Biochemist: A phenylalanine on a strand of our target, a META domain-containing protein, presents its ring to an 80-residue minibinder.

The target sequence is: MKKSMWLAAAALWAGWLTTGCATQRNVALPQDVTYVIVSIGGYDTDKDGRPDITFAKSGQFFGSTGCNRYFGQYLSEGPDIEVVGNVGMTRMYCHNQAEQEQLLAREIVKIKKFEVRGNRLTLTTEDGLKIEGVRAK

The starting binder is: SDEDIEYSDEDKEMIKLVRKELGLKDSDLTKKDRNVIVRFFRLFKANGGKDVNFIFQIFKKFDTDEVEEMIDSVIAQANQ

Predicted complex (target, then binder):
């Protein structure tokens, strides 16, 4: 009785969780779509030079920090995403966007999850920081 | 950089494909432009890249000086 009830309850819960997870499919990471980054962990990006990001089909991403250009590589599976390898970046002097560039460069390599809701992309870092993007027109 | 780089047949084909994607004549590419395309292509392959459309997107979005600086940044990080 006791051991059998435990096994049956576990199977029910596992079945529920598996079924729920299997039926709850989020939108896949859009490929070749540019997102304008409007917030990095509550930091509002500079309206006169917002960063952007595009994810390519080949497992590459690229964009602008608002000052410099960058590219890197990523892997994704379901809602999970990870930057792999080094990020390449130009080295122009940044008059007004140095802080947001440094913040983006630091945080983009830490992303672990993504979520897409309509025209919005949210990237969540390993520390729970959120990078918010809006699909470019 | 406009240094002399020995191009493979595959490198030459990539230069041609990038030129065509940009709508450029052969005379519109400098030696430096060709070198940057080849260096980026080799970096792309070294990192397991398979979809060359990414290469076209990069050269449509960024000029060759910007791409060269990005390549140099990756190399500098690898040497640390």
């Amino acid at each position: 009785m006791k051991k059998s009830m435990w096994l049956a309850a576990a199977a029910l819960w596992a079945g529920w969780l598996t079924t729920g997870c299997a039926t709850q499919r989020n939108v896949a990471l859009p490929q070749d779509v540019t997102y304008v980054i409007v917030s990095i962990g509550g930091y509002d990006t500079d309206k006169d030079g917002r960063p952007d990001i595009t994810f390519a089909k080949s497992g590459q991403f690229f964009g602008s920090t608002g000052c410099n250009r960058y590219f890197g590589q990523y892997l994704s599976e379901g809602p999970d995403i990870e930057v792999v390898g080094n990020v390449g970046m130009t080295r122009m002097y940044c008059h007004n966007q140095a802080e947001q560039e440094q913040l983006l460069a630091r945080e983009i390599v830490k992303i672990k999850k993504f979520e897409v809701r309509g025209n919005r992309l949210t990237l969540t870092t390993e520390d729970g920081l959120k990078i918010e993007g809006v699909r470019a027109k | 950089s406009d240094e002399d780089i020995e191009y493979s047949d595959e490198d030459k084909e990539m230069i041609k494909l990038v030129r065509k994607e940009l709508g450029l004549k052969d005379s519109d590419l400098t030696k430096k432009d060709r070198n940057v395309i080849v260096r980026f292509f080799r970096l792309f392959k070294a990192n397991g890249g398979k979809d060359v459309n990414f290469i076209f997107q990069i050269f449509k979005k960024f000029d060759t000086d910007e791409v060269e600086e990005m390549i140099d940044s990756v190399i500098a990080q690898a040497n640390q």

How do they meet?

Structural biologist: The structures here are modelled, so every effect on binding is a prediction rather than a measurement. That ring is target F71, touched by binder F40 from helix 2 and M70 and V74 from helix 4. Helix 3 and the following loop cover target F62, while helix 4 also runs along the target loop from N86 to R91.

Biochemist: Is predicted binding gained or reduced with D63T in the binder?

Structural biologist: Gained, so this candidate becomes the current lead. Neither aspartate nor threonine at this loop position keeps in contact with the target. Binder F44 newly touches target Q60, but the contacts offer no direct explanation for the gain.

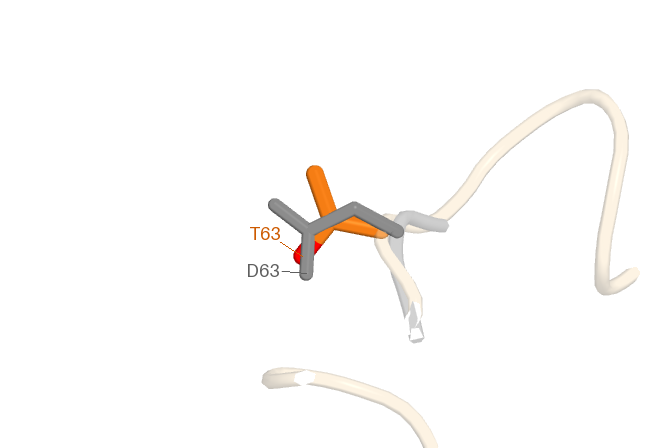
Binder replacement D63T, with the old side chain gray and the new one orange; target residues, blue in close-ups, are too distant to appear. Here and below, any dashes link polar atoms that lie close in one sampled model; the text goes by what most predictions agree on, which may be fewer bonds.

Biochemist: Does the S73D variant represent an improvement in predicted binding?

Structural biologist: Yes, an improvement, and it joins D63T in the current lead. The serine on helix 4 lies against target G88 and M89 and hydrogen-bonds to the M89 backbone. Aspartate keeps that bond and the G88 contact, packs less against M89, and adds a salt bridge to target R91. The charge pairing probably supplies the gain.

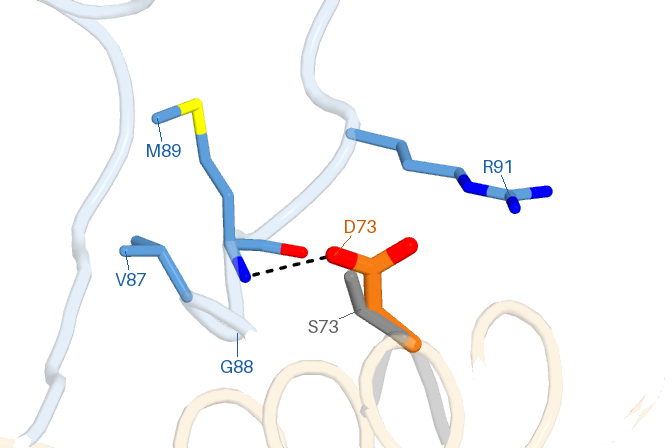
Binder replacement S73D beside target V87, G88, M89 and R91.

Biochemist: Suppose K50P and E69M were present. Would we expect a poorer binder?

Structural biologist: Yes, a poorer one, so neither is kept. Binder K50, in a loop, only grazes target S58, and proline makes no lasting contact. On helix 4, E69 touches target T90 and R91 and hydrogen-bonds to the R91 backbone, whereas methionine retains only T90. Either losing R91 or stiffening the loop with proline could be responsible.

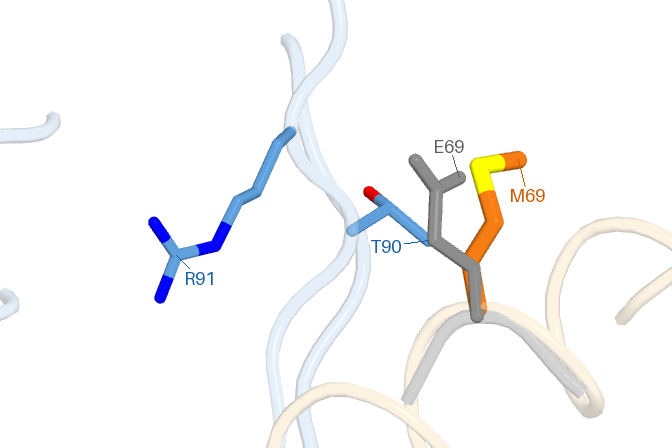
Binder replacement E69M beside target T90 and R91.

Biochemist: Is modelled binding gained or reduced with F62L?

Structural biologist: Greatly reduced. The binder's F62, in the loop after helix 3, rests against the target's own F62 and R69. Leucine reaches only the arginine, and binder E66 and M70 stop packing against that residue. A flat ring seems to span this patch in a way that a shorter, branched side chain cannot.

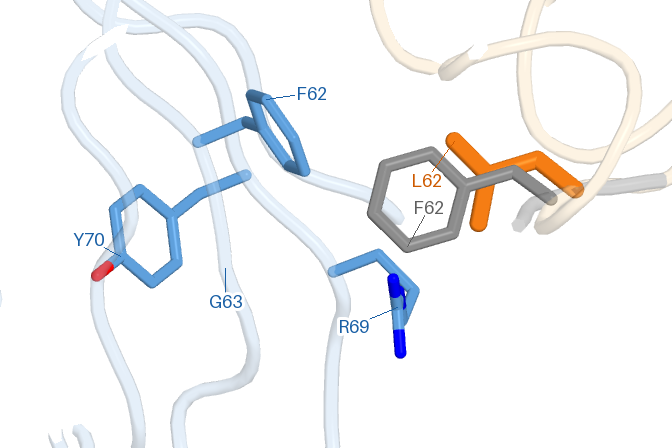
Binder replacement F62L beside target F62, G63, R69 and Y70.

Biochemist: Does V74L represent an improvement in computed binding?

Structural biologist: No, a large regression. Valine on helix 4 touches target F71, and leucine extends to target N86 and G88 too. Other contacts appear, but binder L43 loses target F71 and binder N47 loses target Q73. Leucine's particular shape may displace helix 2, though the contacts don't settle it.

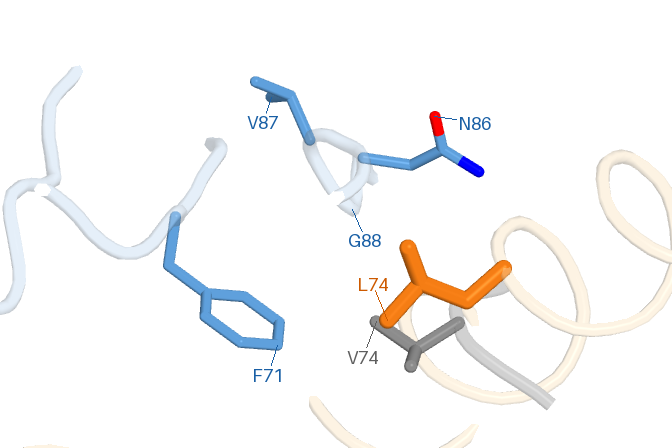
Binder replacement V74L beside target F71, N86, V87 and G88.

Biochemist: Suppose L43E were present. Would predicted binding be poorer?

Structural biologist: Yes, far poorer. Binder L43, on helix 2, lies against target F71, and with glutamate there the binder cannot be placed reliably. The likely cost is burying a charge beside a nonpolar ring.

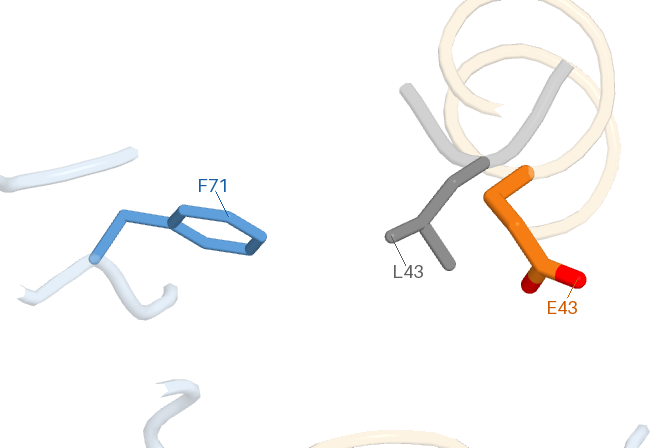
Binder replacement L43E beside target F71.

Biochemist: Is binding expected to be gained or reduced with F62D?

Structural biologist: Sharply reduced. The binder gives up the ring that covers target F62 and R69, and no dependable bound arrangement emerges. Aspartate could in principle pair with the arginine, but apparently that cannot substitute for aromatic packing.

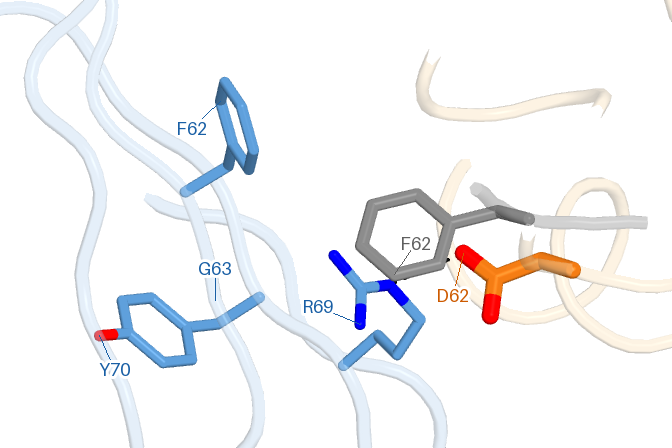
Binder replacement F62D beside target F62, G63, R69 and Y70.

Biochemist: Does the candidate with E69Y and V74Y represent a predicted improvement?

Structural biologist: Yes, a large one, and both helix 4 replacements enter the current lead. Binder Y69 still touches target T90 and R91, though without glutamate's hydrogen bond to the backbone. Binder Y74 keeps valine's contact with target F71, adds N86 and G88, and hydrogen-bonds to target Q73. Leucine also reaches N86 and G88, so tyrosine's flat ring and hydroxyl may matter more than reach alone. Since the replacements arrive together, neither can take the credit by itself.

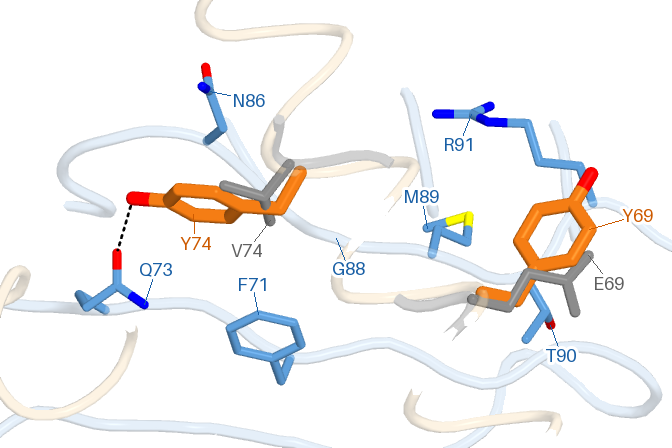
Binder replacements V74Y and E69Y beside target F71, Q73, N86, G88, T90 and R91.

Biochemist: Suppose F40W and Y69D were present. Would the modelled binding be poorer?

Structural biologist: Yes, much poorer. On helix 2, tryptophan touches target F71 as phenylalanine does. Binder D69 keeps target T90 but trades packing on R91 for a hydrogen bond to its backbone. Binder F54 also loses target F71, and binder D51 touches target S58 without its former hydrogen bond. Crowding around F71 and removing the tyrosine could both contribute.

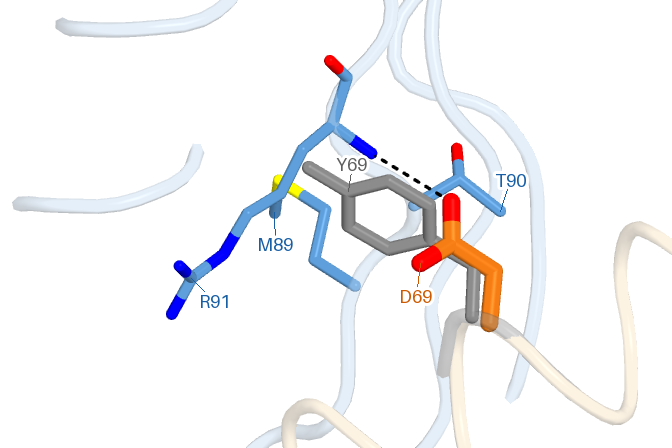
Binder replacement Y69D beside target M89, T90 and R91.

Biochemist: Is predicted binding gained or reduced with F40Y?

Structural biologist: Reduced, by a wide margin. Either ring touches target F71, but with tyrosine, binder F54 loses that same residue, binder Q57 loses target F62, and binder D51 loses its bond to target S58. The added hydroxyl may fit badly in this nonpolar cluster and unsettle its neighbours.

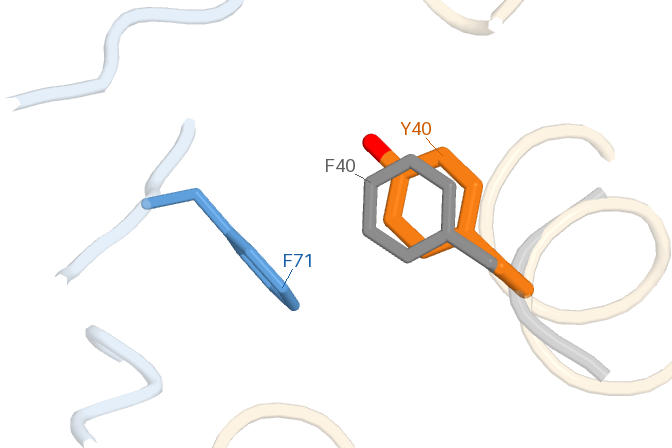
Binder replacement F40Y beside target F71.

Biochemist: Does F62Y improve the computed binding?

Structural biologist: No, it is a regression. Tyrosine preserves the binder loop's packing on target F62 and R69, while the contact with target G63 becomes a hydrogen bond to its backbone. Perhaps that bond doesn't repay stripping water from the hydroxyl. The loss is milder than with leucine or aspartate, consistent with a preference for a ring.

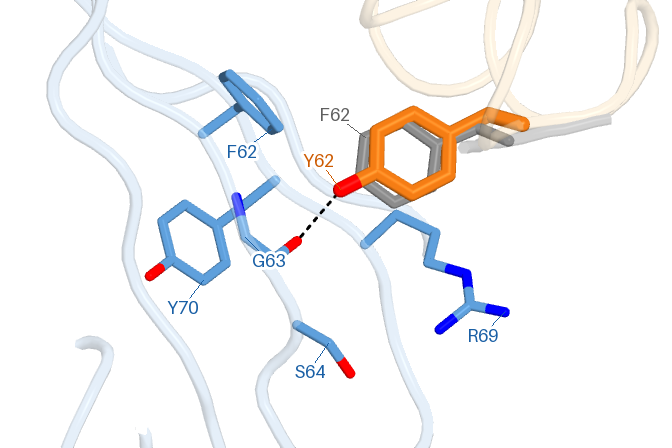
Binder replacement F62Y beside target F62, G63, S64, R69 and Y70.

Biochemist: Suppose Q57R were present. Would you expect a poorer binder?

Structural biologist: Yes, a poorer one. Glutamine on helix 3 hydrogen-bonds to target D32 and leans on target F62. Arginine touches both but forms neither that bond nor a salt bridge, and binder D51 now sits near the like-charged D32. The lost bond and the repulsion plausibly outweigh any attraction from the new positive charge.

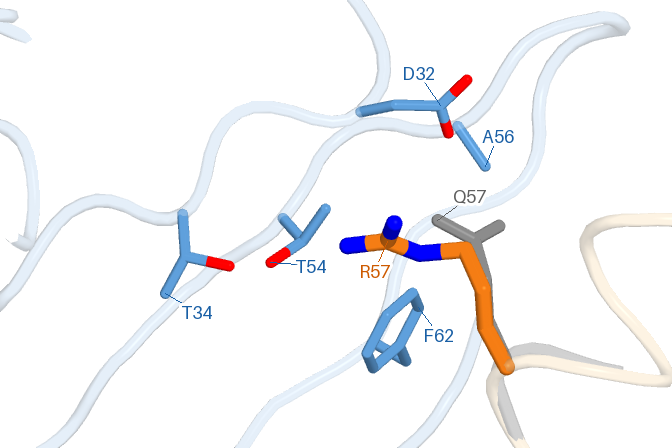
Binder replacement Q57R beside target D32, T34, T54, A56 and F62.

Biochemist: Is modelled binding gained or reduced with K61I and Y74D?

Structural biologist: Heavily reduced, with no trustworthy placement on the target. In the current lead, K61 on helix 3 forms a salt bridge with target D52 and lies across target F62 and G63. Isoleucine cannot form that bridge, while aspartate at binder position 74 swaps a ring for a charge near target F71. Either could do the damage.

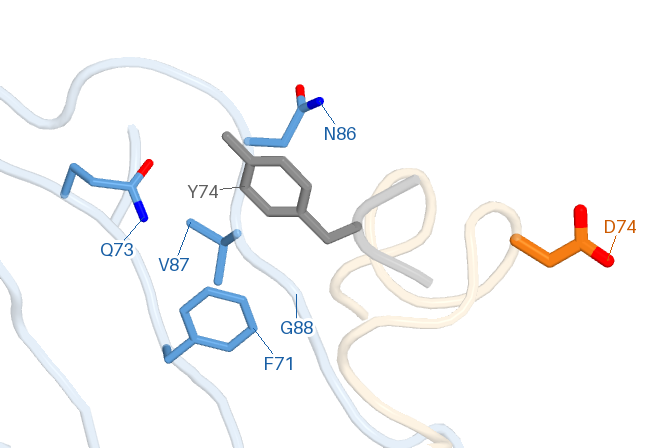
Binder replacement Y74D, overlaid on the earlier design's pose, beside target F71, Q73, N86 and G88.

Biochemist: Does the variant with K61H and D73Y represent an improvement in predicted binding?

Structural biologist: No, a severe regression, and how it would sit is uncertain. Histidine is shorter than lysine and mostly neutral, so it is an unlikely partner for target D52. Tyrosine cannot reproduce the salt bridge from binder D73 to target R91. Lost charge pairing is a reasonable explanation, though I can't apportion it between the replacements.

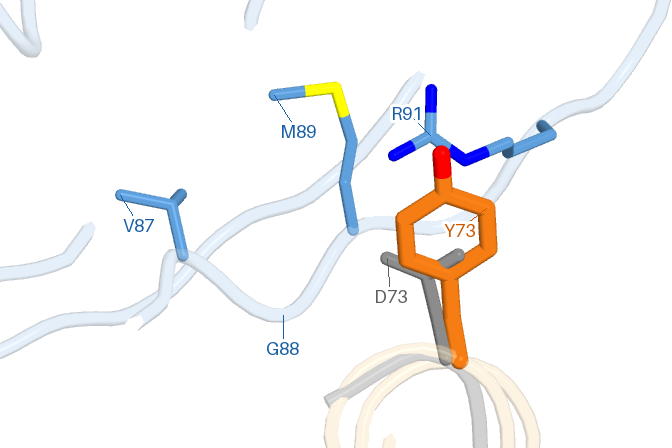
Binder replacement D73Y, overlaid on the earlier design's pose, beside target V87, G88, M89 and R91.

Biochemist: Suppose N79D were present. Would computed binding be poorer?

Structural biologist: No, about as good as before, and the current lead keeps N79. This position near the end of helix 4 has no persistent target contact with either side chain. A backbone hydrogen bond appears between binder Y74 and target N86, without evident benefit.

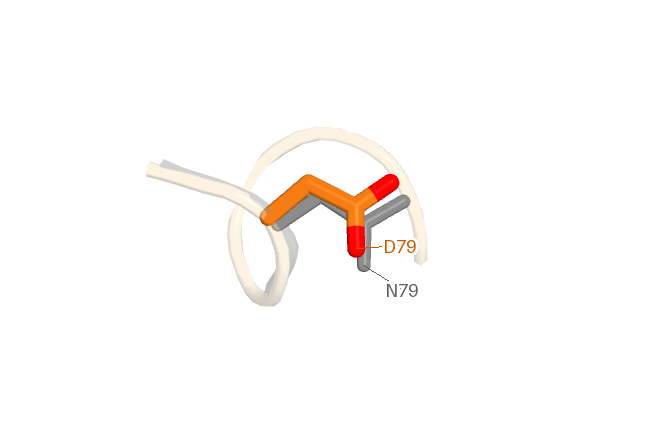
Binder replacement N79D, with no target residue near enough to be drawn.

Biochemist: Is predicted binding gained or reduced with F54L and Q57R together?

Structural biologist: Greatly reduced, and the complex cannot be modelled with confidence. Binder F54, on helix 3, spans target A56, Q60, F62 and F71, while binder Q57 bonds to target D32. Q57R alone costs less, so leucine seems to add to the harm, probably because it cannot bridge the target's phenylalanines.

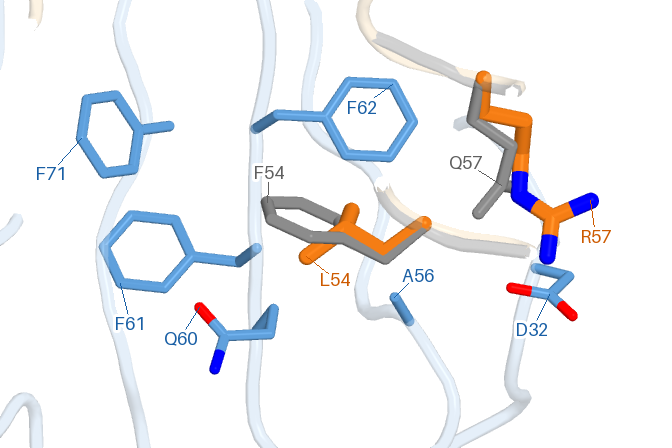
Binder replacements F54L and Q57R, overlaid on the earlier design's pose, beside target D32, A56, Q60, F62 and F71.

Biochemist: Does F40W on its own represent a predicted improvement?

Structural biologist: No, a regression. Tryptophan maintains the contact with target F71, but binder F54 loses its own, as happens with F40Y, and binder D51 approaches the like-charged target D32. An enlarged side chain here appears to disturb the shared packing. The drop is steeper when Y69D accompanies it, suggesting that Y69D carries its own cost.

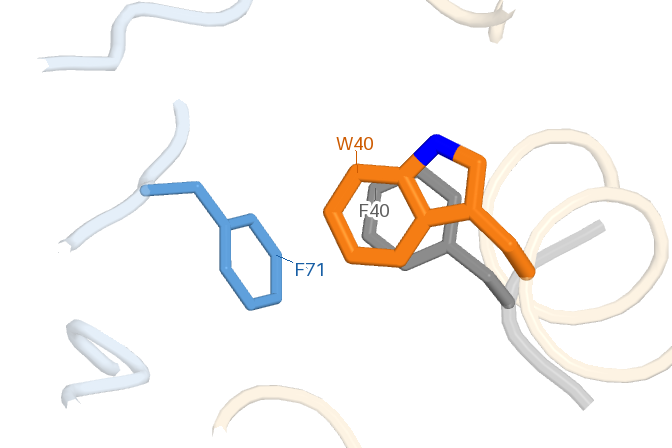
Binder replacement F40W beside target F71.

Biochemist: Suppose K61E and E66G were present. Would expected binding be poorer?

Structural biologist: Yes, far poorer, with no reliable bound structure. Glutamate at binder position 61 would face target D52 with a like charge in place of a salt bridge. Glycine removes binder E66's salt bridge to target R69 and its packing on R69 and T90, and may loosen helix 4. Any of these could contribute.

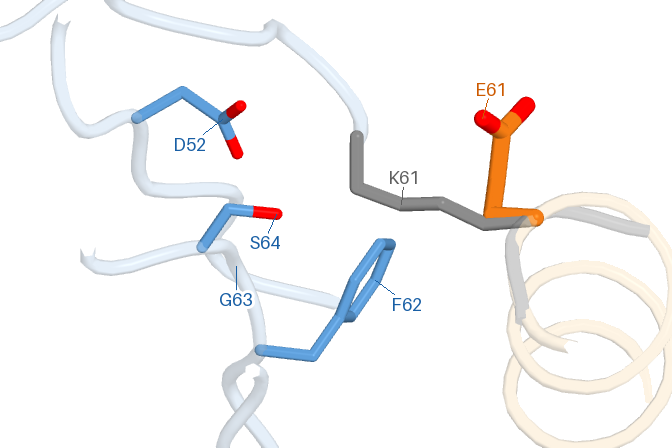
Binder replacement K61E, overlaid on the earlier design's pose, beside target D52, F62, G63 and S64.

Biochemist: Is computed binding gained or reduced with D51L and Q57F?

Structural biologist: Strongly reduced, and this candidate finds no convincing fit. Binder D51 has a backbone hydrogen bond with target S58, which leucine might disturb by reshaping the loop. Phenylalanine cannot replace binder Q57's hydrogen bond to target D32. Their separate effects remain unresolved.

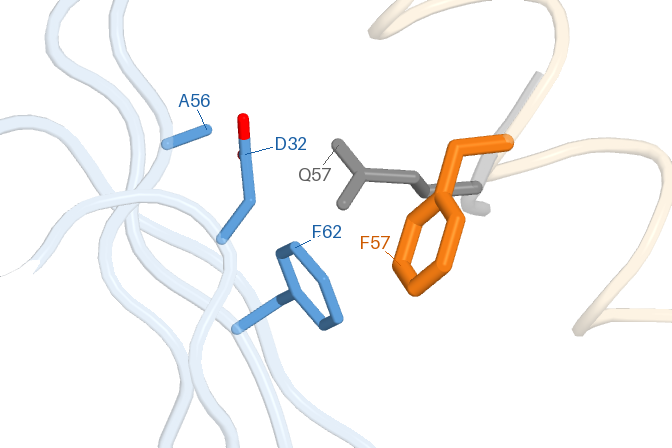
Binder replacement Q57F beside target D32, A56 and F62.

Biochemist: Which design comes out best overall?

Structural biologist: The one carrying D63T, S73D, E69Y and V74Y. It is predicted to bind far better than the starting design, and its interface is modelled with confidence.

Its sequence is: SDEDIEYSDEDKEMIKLVRKELGLKDSDLTKKDRNVIVRFFRLFKANGGKDVNFIFQIFKKFTTDEVEYMIDDYIAQANQ

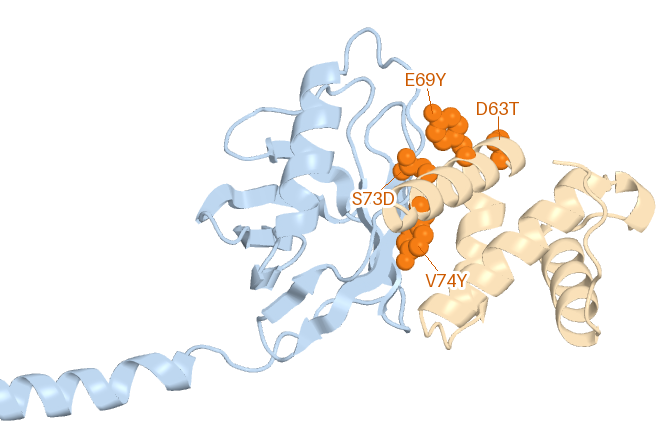
The whole final complex, with the target pale blue, the binder pale orange and the side chains that differ from the start as orange spheres.

Biochemist: What does this target want from a binder?

Structural biologist: The predictions favor closely fitted nonpolar packing over target F71 and F62. That means phenylalanine at binder positions 40, 54 and 62, and leucine at 43. Binder I58 and M70 also cover those rings, although no candidate varies them.

Along the target loop from N86 to R91, they favor aspartate at binder position 73 and, as a pair, tyrosines at 69 and 74, the latter also reaching target F71 and Q73. Around the rings, they favor keeping matched polar partners: binder Q57 with target D32, binder K61 with target D52, and binder E66 with target R69. Support for those salt bridges comes only from combined replacements. Threonine is preferred to aspartate at binder position 63, for no clear structural reason.

They argue against putting acidic side chains beside the target's rings, enlarging binder F40, shrinking or hydroxylating binder F62, and using leucine at 74 or arginine at 57. An added contact does not assure better predicted binding, particularly when neighbouring residues lose theirs.